The starting design is a 68-residue minibinder that lays two helices against a PIN domain-containing protein from Acidobacteriota.

Target sequence: MNIYLDACCLNRLTDDQNQPRIREEAAAVERVFKLVRDGTVQWISSDALADEIDRNPDLERKSGNVALLALASEIIEENDQIAHRAKALHKAGYGVFDALHLACAEAARVDVMLTTDDRFVRKASRGDGRPRVAVRNPLFWSQENSP

Starting binder sequence: QREVDRDYEDMARRQQRLLDFLYRLADEAEQRARESGSPQAREQLAKIREVLEQIEKHYARLMERLRQ

A model of the two together, with the target as the first chain:
């Protein structure tokens, strides 16, 4: 099983744990990384995620997220086909980075893209831009995929 | 000055939480590598140790700044 993670998933590992939902999502992201460690899932990442992380002004969060990218099995390079698809997704109402991540996930043919952005999940579930990859919150996905 | 100290304390807390998780992940990966002996298990352990080393260096720099 191949998965794609966006930046907000990685950020949950260092986010402030004051809110119960953030604590639950952080625990879920930890379970996802345990599945990556076990070889149960393969994390496919991209230059798009690396670029978004590099743009983060919080140097401590950037450093941790850069290091975590080493756990990815593959980092795909953005190409013209991905950029063209991302443009179409952006016109369909996705944010710039969300559209690029979804296009990367589609090009990699992952089984699921994980994000803690519930607005992104809802847009994809409605079929906006006719996504070719399921977009799920790791909180609910990990419960279904963790015995 | 008090606000600056609080910001560094918050950064240290975030890094410690990530380190604690990665230490647990590494311990389990080491056990799997010993038990299976598979090249895949050893590769995963090596990746986790590399991540730990990078974050430990960052944490050490942060703690040095807090002492100054």
């Amino acid at each position: 099983m191949n998965i794609y993670l966006d930046a907000c998933c990685l950020n949950r590992l260092t986010d402030d744990q004051n809110q119960p939902r953030i604590r639950e999502e952080a625990a879920a992201v930890e379970r996802v990384f345990k599945l990556v460690r076990d070889g149960t899932v393969q994390w496919i990442s991209s230059d798009a995620l690396a670029d978004e992380i590099d743009r983060n002004p919080d140097l401590e969060r950037k450093s941790g997220n850069v290091a975590l990218l080493a756990l990815a099995s593959e980092i795909i390079e953005e190409n013209d086909q991905i950029a063209h698809r991302a443009k179409a997704l952006h016109k369909a109402g996705y944010g710039v980075f969300d559209a690029l991540h979804l296009a990367c996930a589609e090009a990699a043919r992952v089984d699921v893209m994980l994000t803690t952005d519930d607005r992104f999940v809802r847009k994809a579930s409605r079929g906006d831009g006719r996504p070719r990859v399921a977009v799920r919150n790791p909180l609910f996905w990990s419960q279904e995929n963790s015995p | 000055q008090r606000e600056v100290d609080r910001d560094y304390e918050d950064m240290a807390r975030r890094q410690q939480r990530l380190l604690d998780f990665l230490y647990r992940l590494a311990d389990e990966a080491e056990q799997r590598a010993r038990e299976s002996g598979s090249p895949q298990a050893r590769e995963q352990l090596a990746k986790i140790r590399e991540v730990l080393e990078q974050i430990e260096k960052h944490y050490a720099r942060l703690m040095e700044r807090l002492r100054q």

On the binder's first helix, L18 and F21 cover target L13, T14 and F33, with charged side chains to either side. The second helix runs along target S63, G64, A67, L68 and L71. All structures and binding effects here are computed and would need confirming by experiment.

Each trial edits the current lead, the best binder so far. Residues belong to the binder unless marked as the target's.

## Trial 1: R14L and A29L

Problem: R14 rests on target T14 and forms a salt bridge with target D58, while A29 touches target R37. Would R14L with A29L change binding?

Solution: Yes, predicted binding is far weaker, so the starting design stays. The variant has no reliable placement on the target, leaving no contacts to show which edit is responsible.

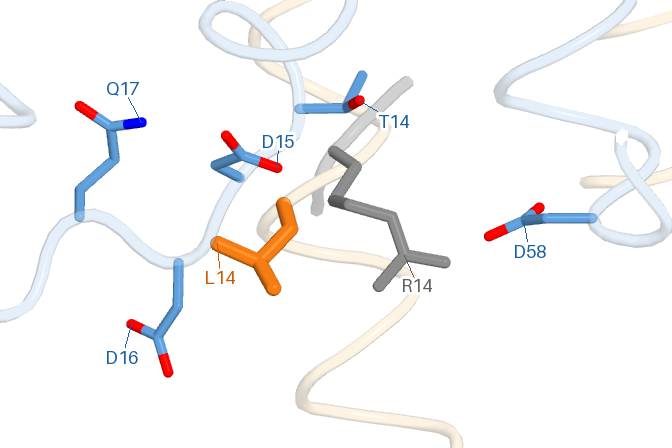
R14L near target T14, D15, D16, Q17 and D58, with the old side chain gray, the new one orange and target residues blue. Each close-up shows one of several predicted models, with close polar atoms joined by dashes; only those that persist from model to model count as bonds in the text.

## Trial 2: V51F

Problem: V51, on the second helix, sits against target A67, L68 and L71. True or false: V51F changes binding very little?

Solution: False; modelled binding deteriorates, and the edit is dropped. Where this variant sits is uncertain, but a phenyl ring may be too bulky for such closely spaced helices.

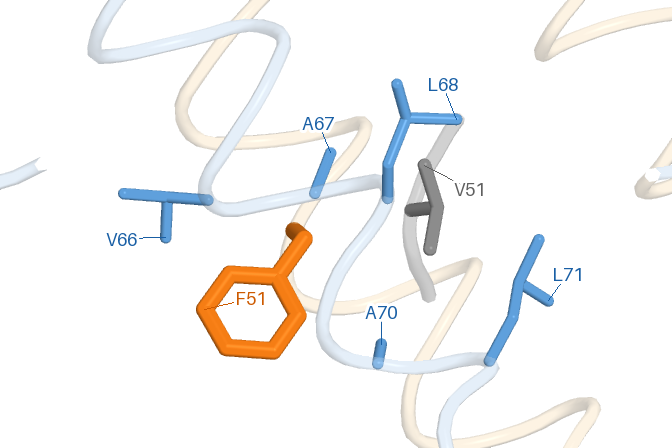
V51F beside target V66, A67, L68, A70 and L71.

## Trial 3: Q54E

Problem: Q54 leans on target A67. Does the Q54E variant gain or lose affinity?

Solution: Neither; predicted affinity is about the same, and Q54 stays. The glutamate only grazes target A67, while L62 picks up target E60. The added charge finds no partner, which may be why it matters little.

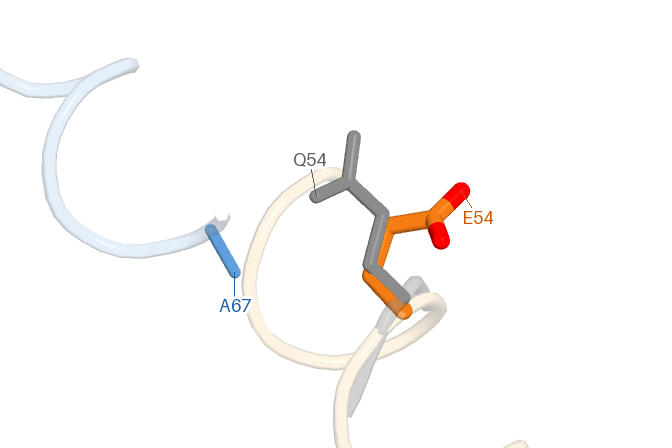
Q54E next to target A67.

## Trial 4: R17Q and R24L

Problem: R17 hydrogen-bonds to the backbone of target T14 and D15, and R24 pairs with target E30. Should I prioritize R17Q with R24L?

Solution: There is no particular reason to; computed binding hardly moves, and neither is kept. The glutamine bonds to the backbone of target L13, while the leucine loses the salt bridge and just brushes target K34. Either the arginine contacts are dispensable or the effects offset each other.

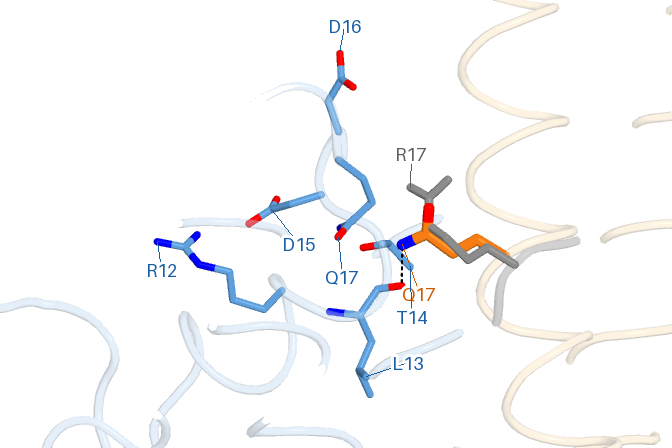
R17Q along the target stretch from R12 to Q17.

## Trial 5: M11K and R32D

Problem: M11 lies on target E60, and R32 forms a salt bridge with target D38. Suppose someone swaps in M11K and R32D. Is that an upgrade?

Solution: Yes, a predicted upgrade, and both enter the current lead. K11 pairs with target E60, D32 with target R37, and E28 gains a bridge to target K34. Better charge matching along the first helix probably helps, though neither edit can be credited alone.

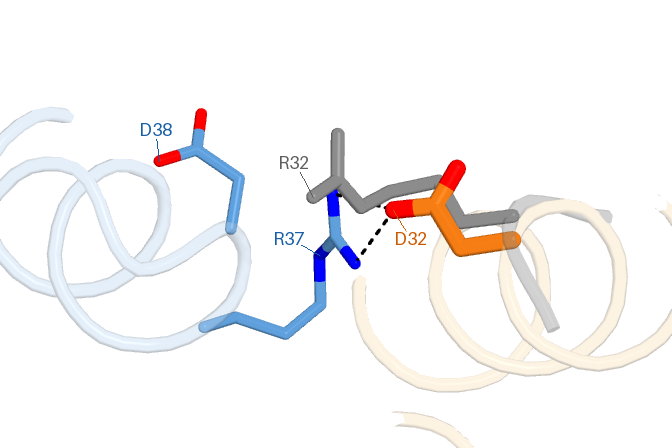
R32D beside target R37 and D38.

## Trial 6: F21N and K47V

Problem: F21 presses against target E30, F33 and K34, while K47 skims target A70, L71 and A72. Would F21N with K47V bind any differently from the current lead?

Solution: Yes, far more weakly by prediction, and both are discarded. No dependable bound arrangement emerges. Replacing a central aromatic ring with a small polar amide is the likelier cause, although K47V may contribute.

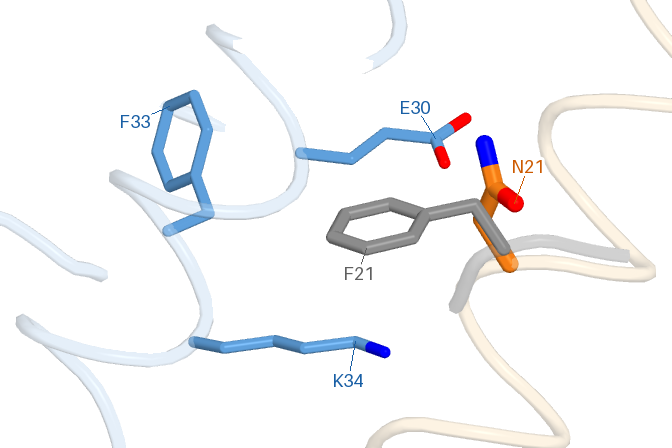
F21N near target E30, F33 and K34, with the variant laid onto the earlier design's pose.

## Trial 7: V51A

Problem: V51 now contacts target A67 and L71. True or false: V51A makes little difference to binding?

Solution: False; predicted binding improves, and the edit is kept. A51 still meets target A67, F21 reaches target L13, and K47 engages target L71 and the backbone of target A72. A smaller side chain may let the binder settle closer.

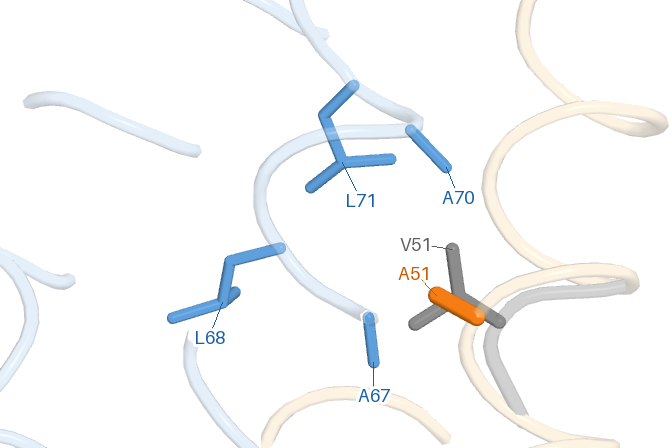
V51A facing target A67, L68, A70 and L71.

## Trial 8: R14H and R24K

Problem: R14 touches target T14 and bridges to target D58 and E60, while R24 pairs with target E30. Does R14H with R24K gain or lose affinity?

Solution: It loses predicted affinity, so both arginines stay. H14 lies along target T14, D15 and D16, and K24 holds no lasting contact. The arginines' salt bridges disappear, as does the one from E28 to target K34. Together these losses may outweigh K11 regaining its bridge to target E60.

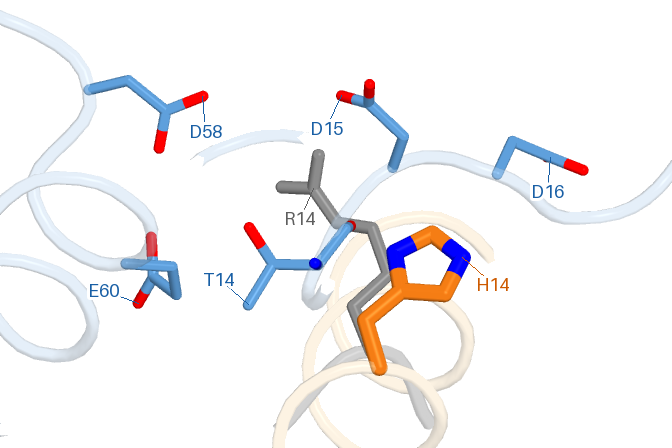
R14H among target T14, D15, D16, D58 and E60.

## Trial 9: R17F

Problem: R17 now rests on target Q17 and pairs with target E30. Should I prioritize R17F when choosing which binders to make?

Solution: Yes; expected binding rises, and F17 joins the current lead. Its ring fits against target L13, Q17 and A26, and R13 gains a salt bridge to target D16. Covering this partly nonpolar patch seems worth more than the lost charge pair.

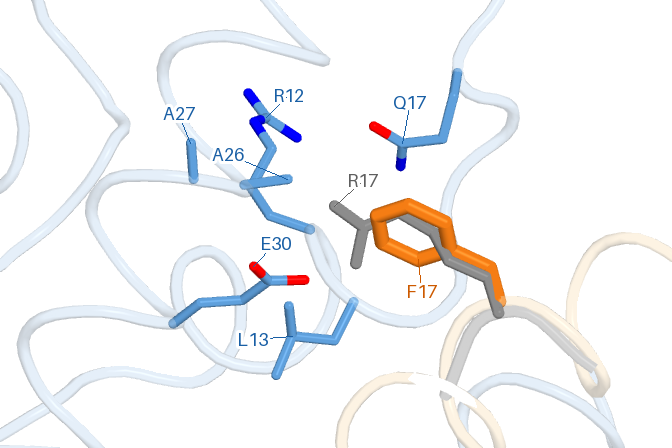
R17F with target R12, L13, Q17, A26, A27 and E30.

## Trial 10: A51T

Problem: A51 sits on target A67. Suppose someone swaps in A51T. Would that be an upgrade?

Solution: No, a predicted downgrade, and alanine stays. Threonine keeps the contact and adds a hydrogen bond to the backbone of target A67. Its branched shape resembles valine's, so crowding probably costs more than the bond returns.

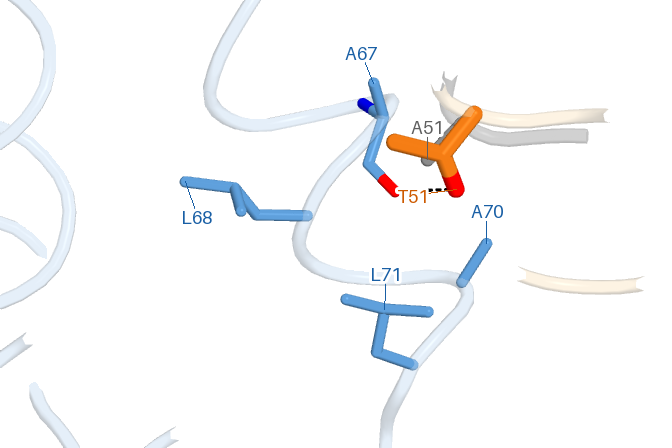
A51T against target A67, L68, A70 and L71.

## Trial 11: K47R and I55A

Problem: K47 lies on target L71 and bonds to the backbone of target A72, while I55 contacts target A67. Would K47R with I55A alter binding?

Solution: No, modelled binding is essentially the same, and the current lead stands. R47 keeps target L71 but lacks the backbone bond, and A55 scarcely reaches target A67. A new bond from Q44 to the backbone of target V36 may compensate.

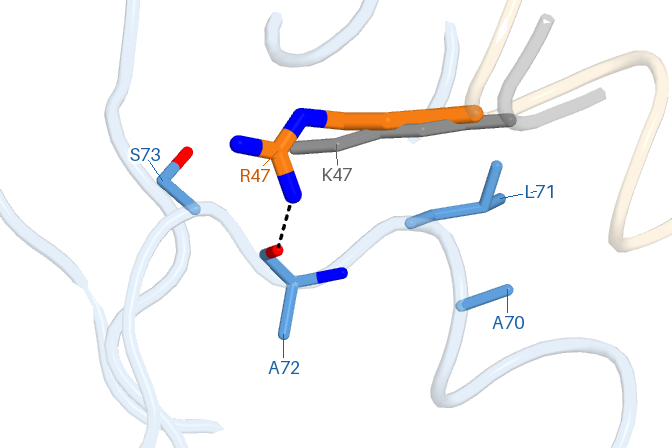
K47R near target A70, L71, A72 and S73.

## Trial 12: R14N and K47R

Problem: R14 bonds to the backbone of target T14 and pairs with target D58, while K47 engages target L71 and A72. True or false: R14N with K47R changes binding very little?

Solution: False; computed binding deteriorates, and neither is kept. Both new residues retain their backbone bonds, but N14 lacks the salt bridge, R47 leaves target L71, and R13 loses target D16. These losses may add up, though each edit's share is unclear.

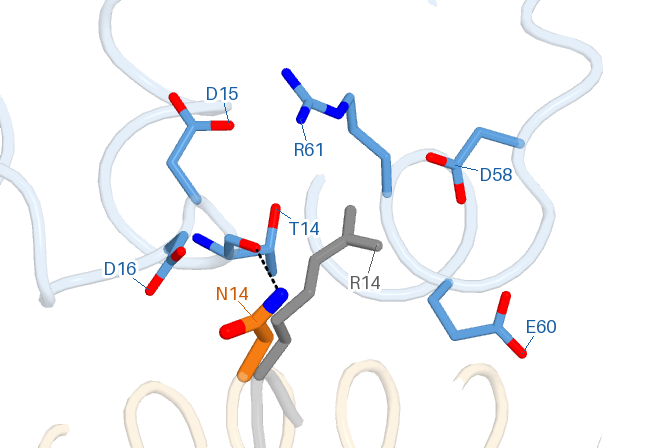
R14N among target T14, D15, D16, D58, E60 and R61.

## Trial 13: Q1S and I55A

Problem: Q1, at the binder's tip, has no lasting target contact, and I55 rests on target A67. Does Q1S with I55A gain or lose affinity?

Solution: It gains predicted affinity, and both carry forward. S1 stays unengaged, A55 only grazes target A67, A51 shifts from target A67 to target L71, and Q15 loses its hold on target E60. These contacts do not explain the gain.

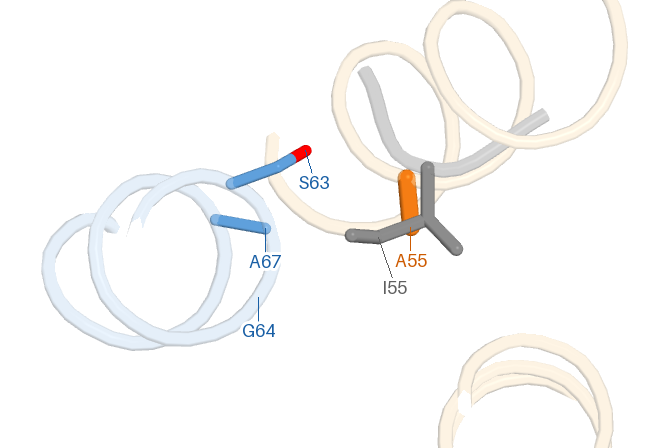
I55A opposite target S63, G64 and A67.

## Trial 14: Q15F and Q44M

Problem: Q15 now just brushes target T14, E60 and S63, while Q44 leans on target R37. Should Q15F with Q44M be a priority?

Solution: Yes; predicted binding rises, and both join the current lead. F15 spreads over target T14, E60, S63 and G64, M44 covers target V36 and R37, and H58 gains a hydrogen bond to target S63. The nonpolar side chains plausibly fill loose spots, though their contributions cannot be separated.

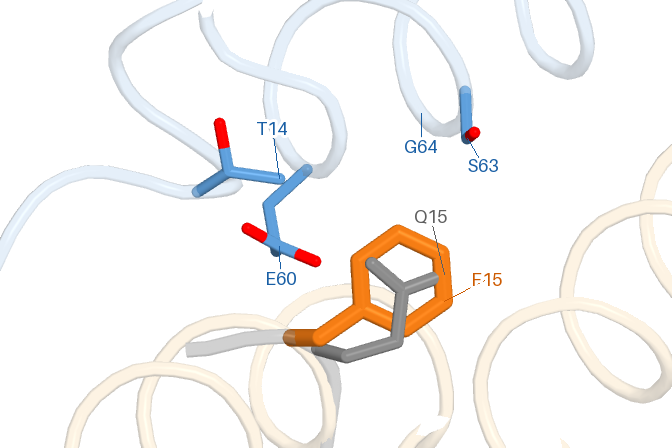
Q15F amid target T14, E60, S63 and G64.

## Trial 15: I48V

Problem: I48 spans target R37 and L71. Suppose someone swaps in I48V. Is that an upgrade?

Solution: No, the prediction is more of a wash, and I48 stays. The shorter valine keeps target L71 but loses target R37, perhaps cheaply because several other binder residues surround that arginine.

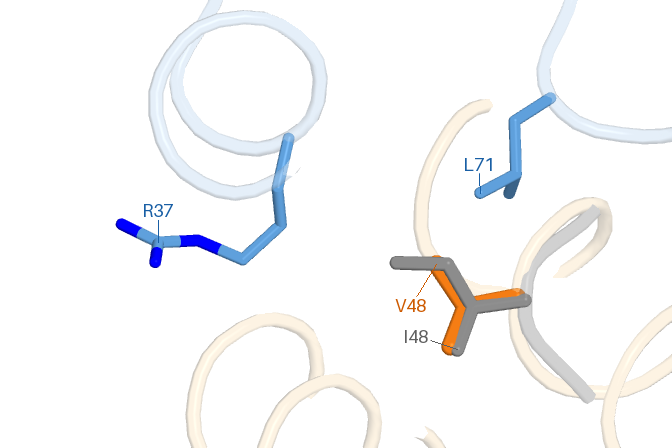
I48V with target R37 and L71.

## Trial 16: A29V and H58D

Problem: A29 touches target R37, while H58 rests on target L59 and hydrogen-bonds to target E60 and S63. Would A29V with H58D bind any differently?

Solution: Yes, modelled binding is far weaker, and both are rejected. V29 still meets target R37, but the aspartate keeps only target S63, and F15, F17 and E28 lose contacts. Repulsion from target E60, crowding at position 29, or both could be responsible.

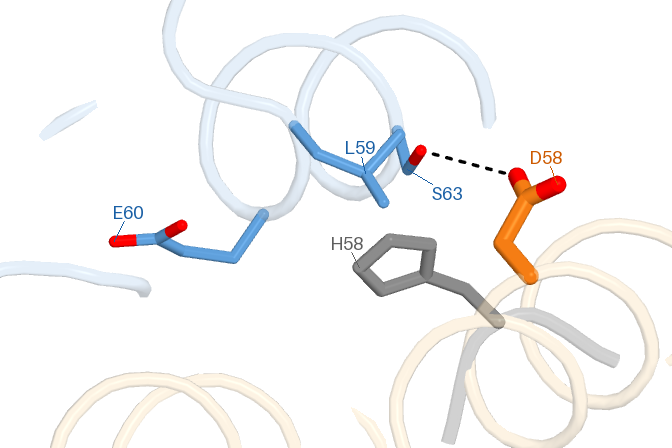
H58D beside target L59, E60 and S63.

## Trial 17: E28Q and A29D

Problem: E28 forms salt bridges with target K34 and R37, and A29 sits against that same arginine. True or false: E28Q with A29D leaves binding much as it is?

Solution: False; expected binding falls, and the current lead stands. Both new residues touch target R37, but neither forms a salt bridge. The negative charge seems better placed at position 28, and aspartate may also fit poorly in alanine's space.

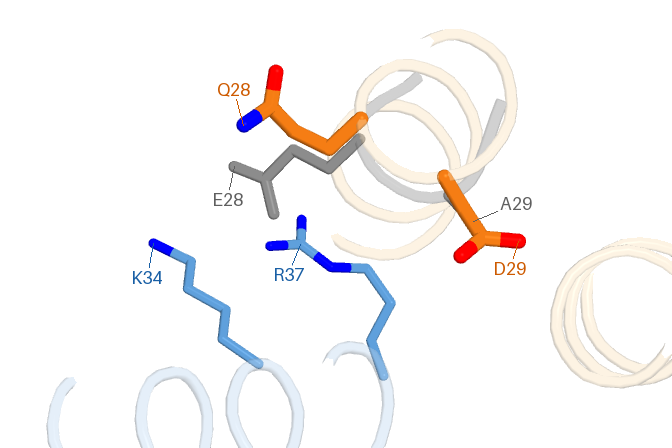
E28Q and A29D facing target K34 and R37.

## Trial 18: A51W and H58M

Problem: A51 touches target A67, and H58 engages target L59, E60 and S63. Does A51W with H58M gain or lose affinity?

Solution: It loses a great deal of predicted affinity, and neither is kept. W51 reaches target L13, F33, L68 and L71, but M58 lacks histidine's hydrogen bonds, and F15 leaves target S63 and G64. Tryptophan may wedge the helices apart despite its broad contact, though H58M could share the blame.

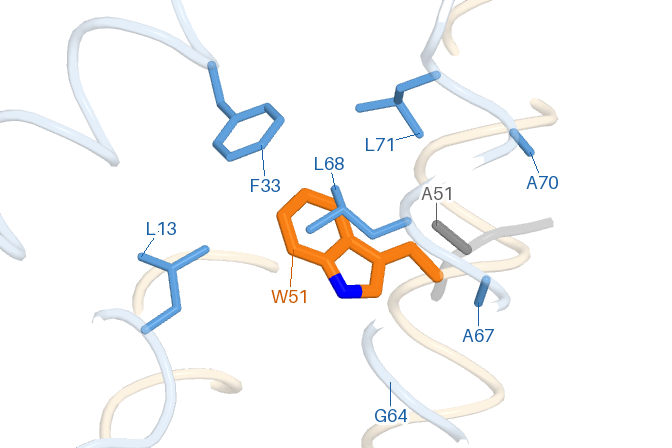
A51W among target L13, F33, G64, A67, L68, A70 and L71.

## Trial 19: R14N

Problem: R14 now simply rests on target D16. Should I prioritize R14N on its own?

Solution: There is no particular reason to; predicted binding is about unchanged, and R14 stays. N14 touches target D15, F17 gains target E30, and R13 loses its bridge to target D16. With no salt bridge of its own in this design, R14 may have little to lose.

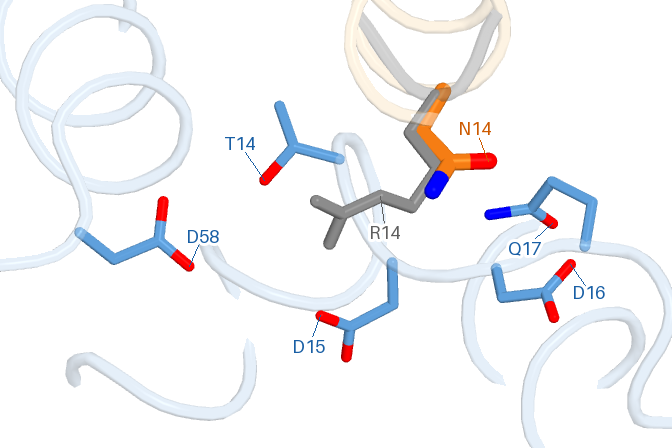
R14N near target T14, D15, D16, Q17 and D58.

## What the predictions favor

The best design carries Q1S, M11K, Q15F, R17F, R32D, Q44M, V51A and I55A. It is predicted to bind far better than the start, with a confidently modelled interface.

Final binder sequence: SREVDRDYEDKARRFQFLLDFLYRLADEAEQDARESGSPQAREMLAKIREALEQAEKHYARLMERLRQ

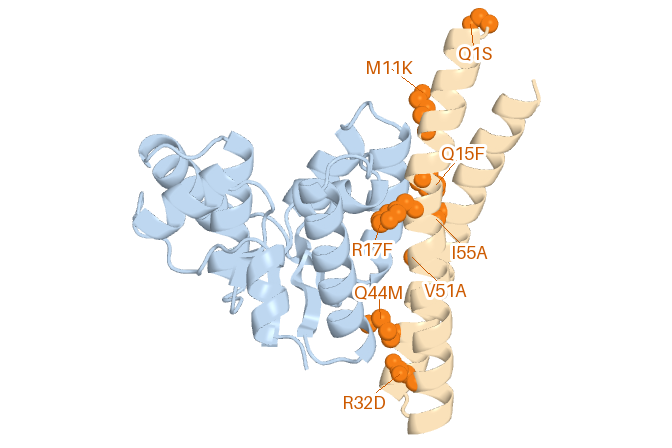
The final complex, with the target pale blue, the binder pale orange and side chains that differ from the start as orange spheres.

The predictions favor a nonpolar center on the first helix, where F15, F17, L18 and F21 cover target L13, T14, A26, F33, G64 and L68. Complementary charges flank it: K11 near target E60, R13 by target D16, R24 by target E30, and the acidic E28 and D32 at the patch formed by target K34 and R37. On the second helix, they favor alanine at 51 against target A67, with M44 and I48 packing on one side and H58 hydrogen-bonding on the other. Positions 48 and 54 tolerate conservative edits, 55 can be small, and 14 accepts asparagine in the final design.

The clearest thing to avoid is a side chain larger than alanine at 51, even one that adds contacts. Less certainly, because the evidence comes from paired edits, the predictions also disfavor enlarging A29, making position 21 small and polar, neutralizing E28, or replacing H58, as with an acid beside target E60.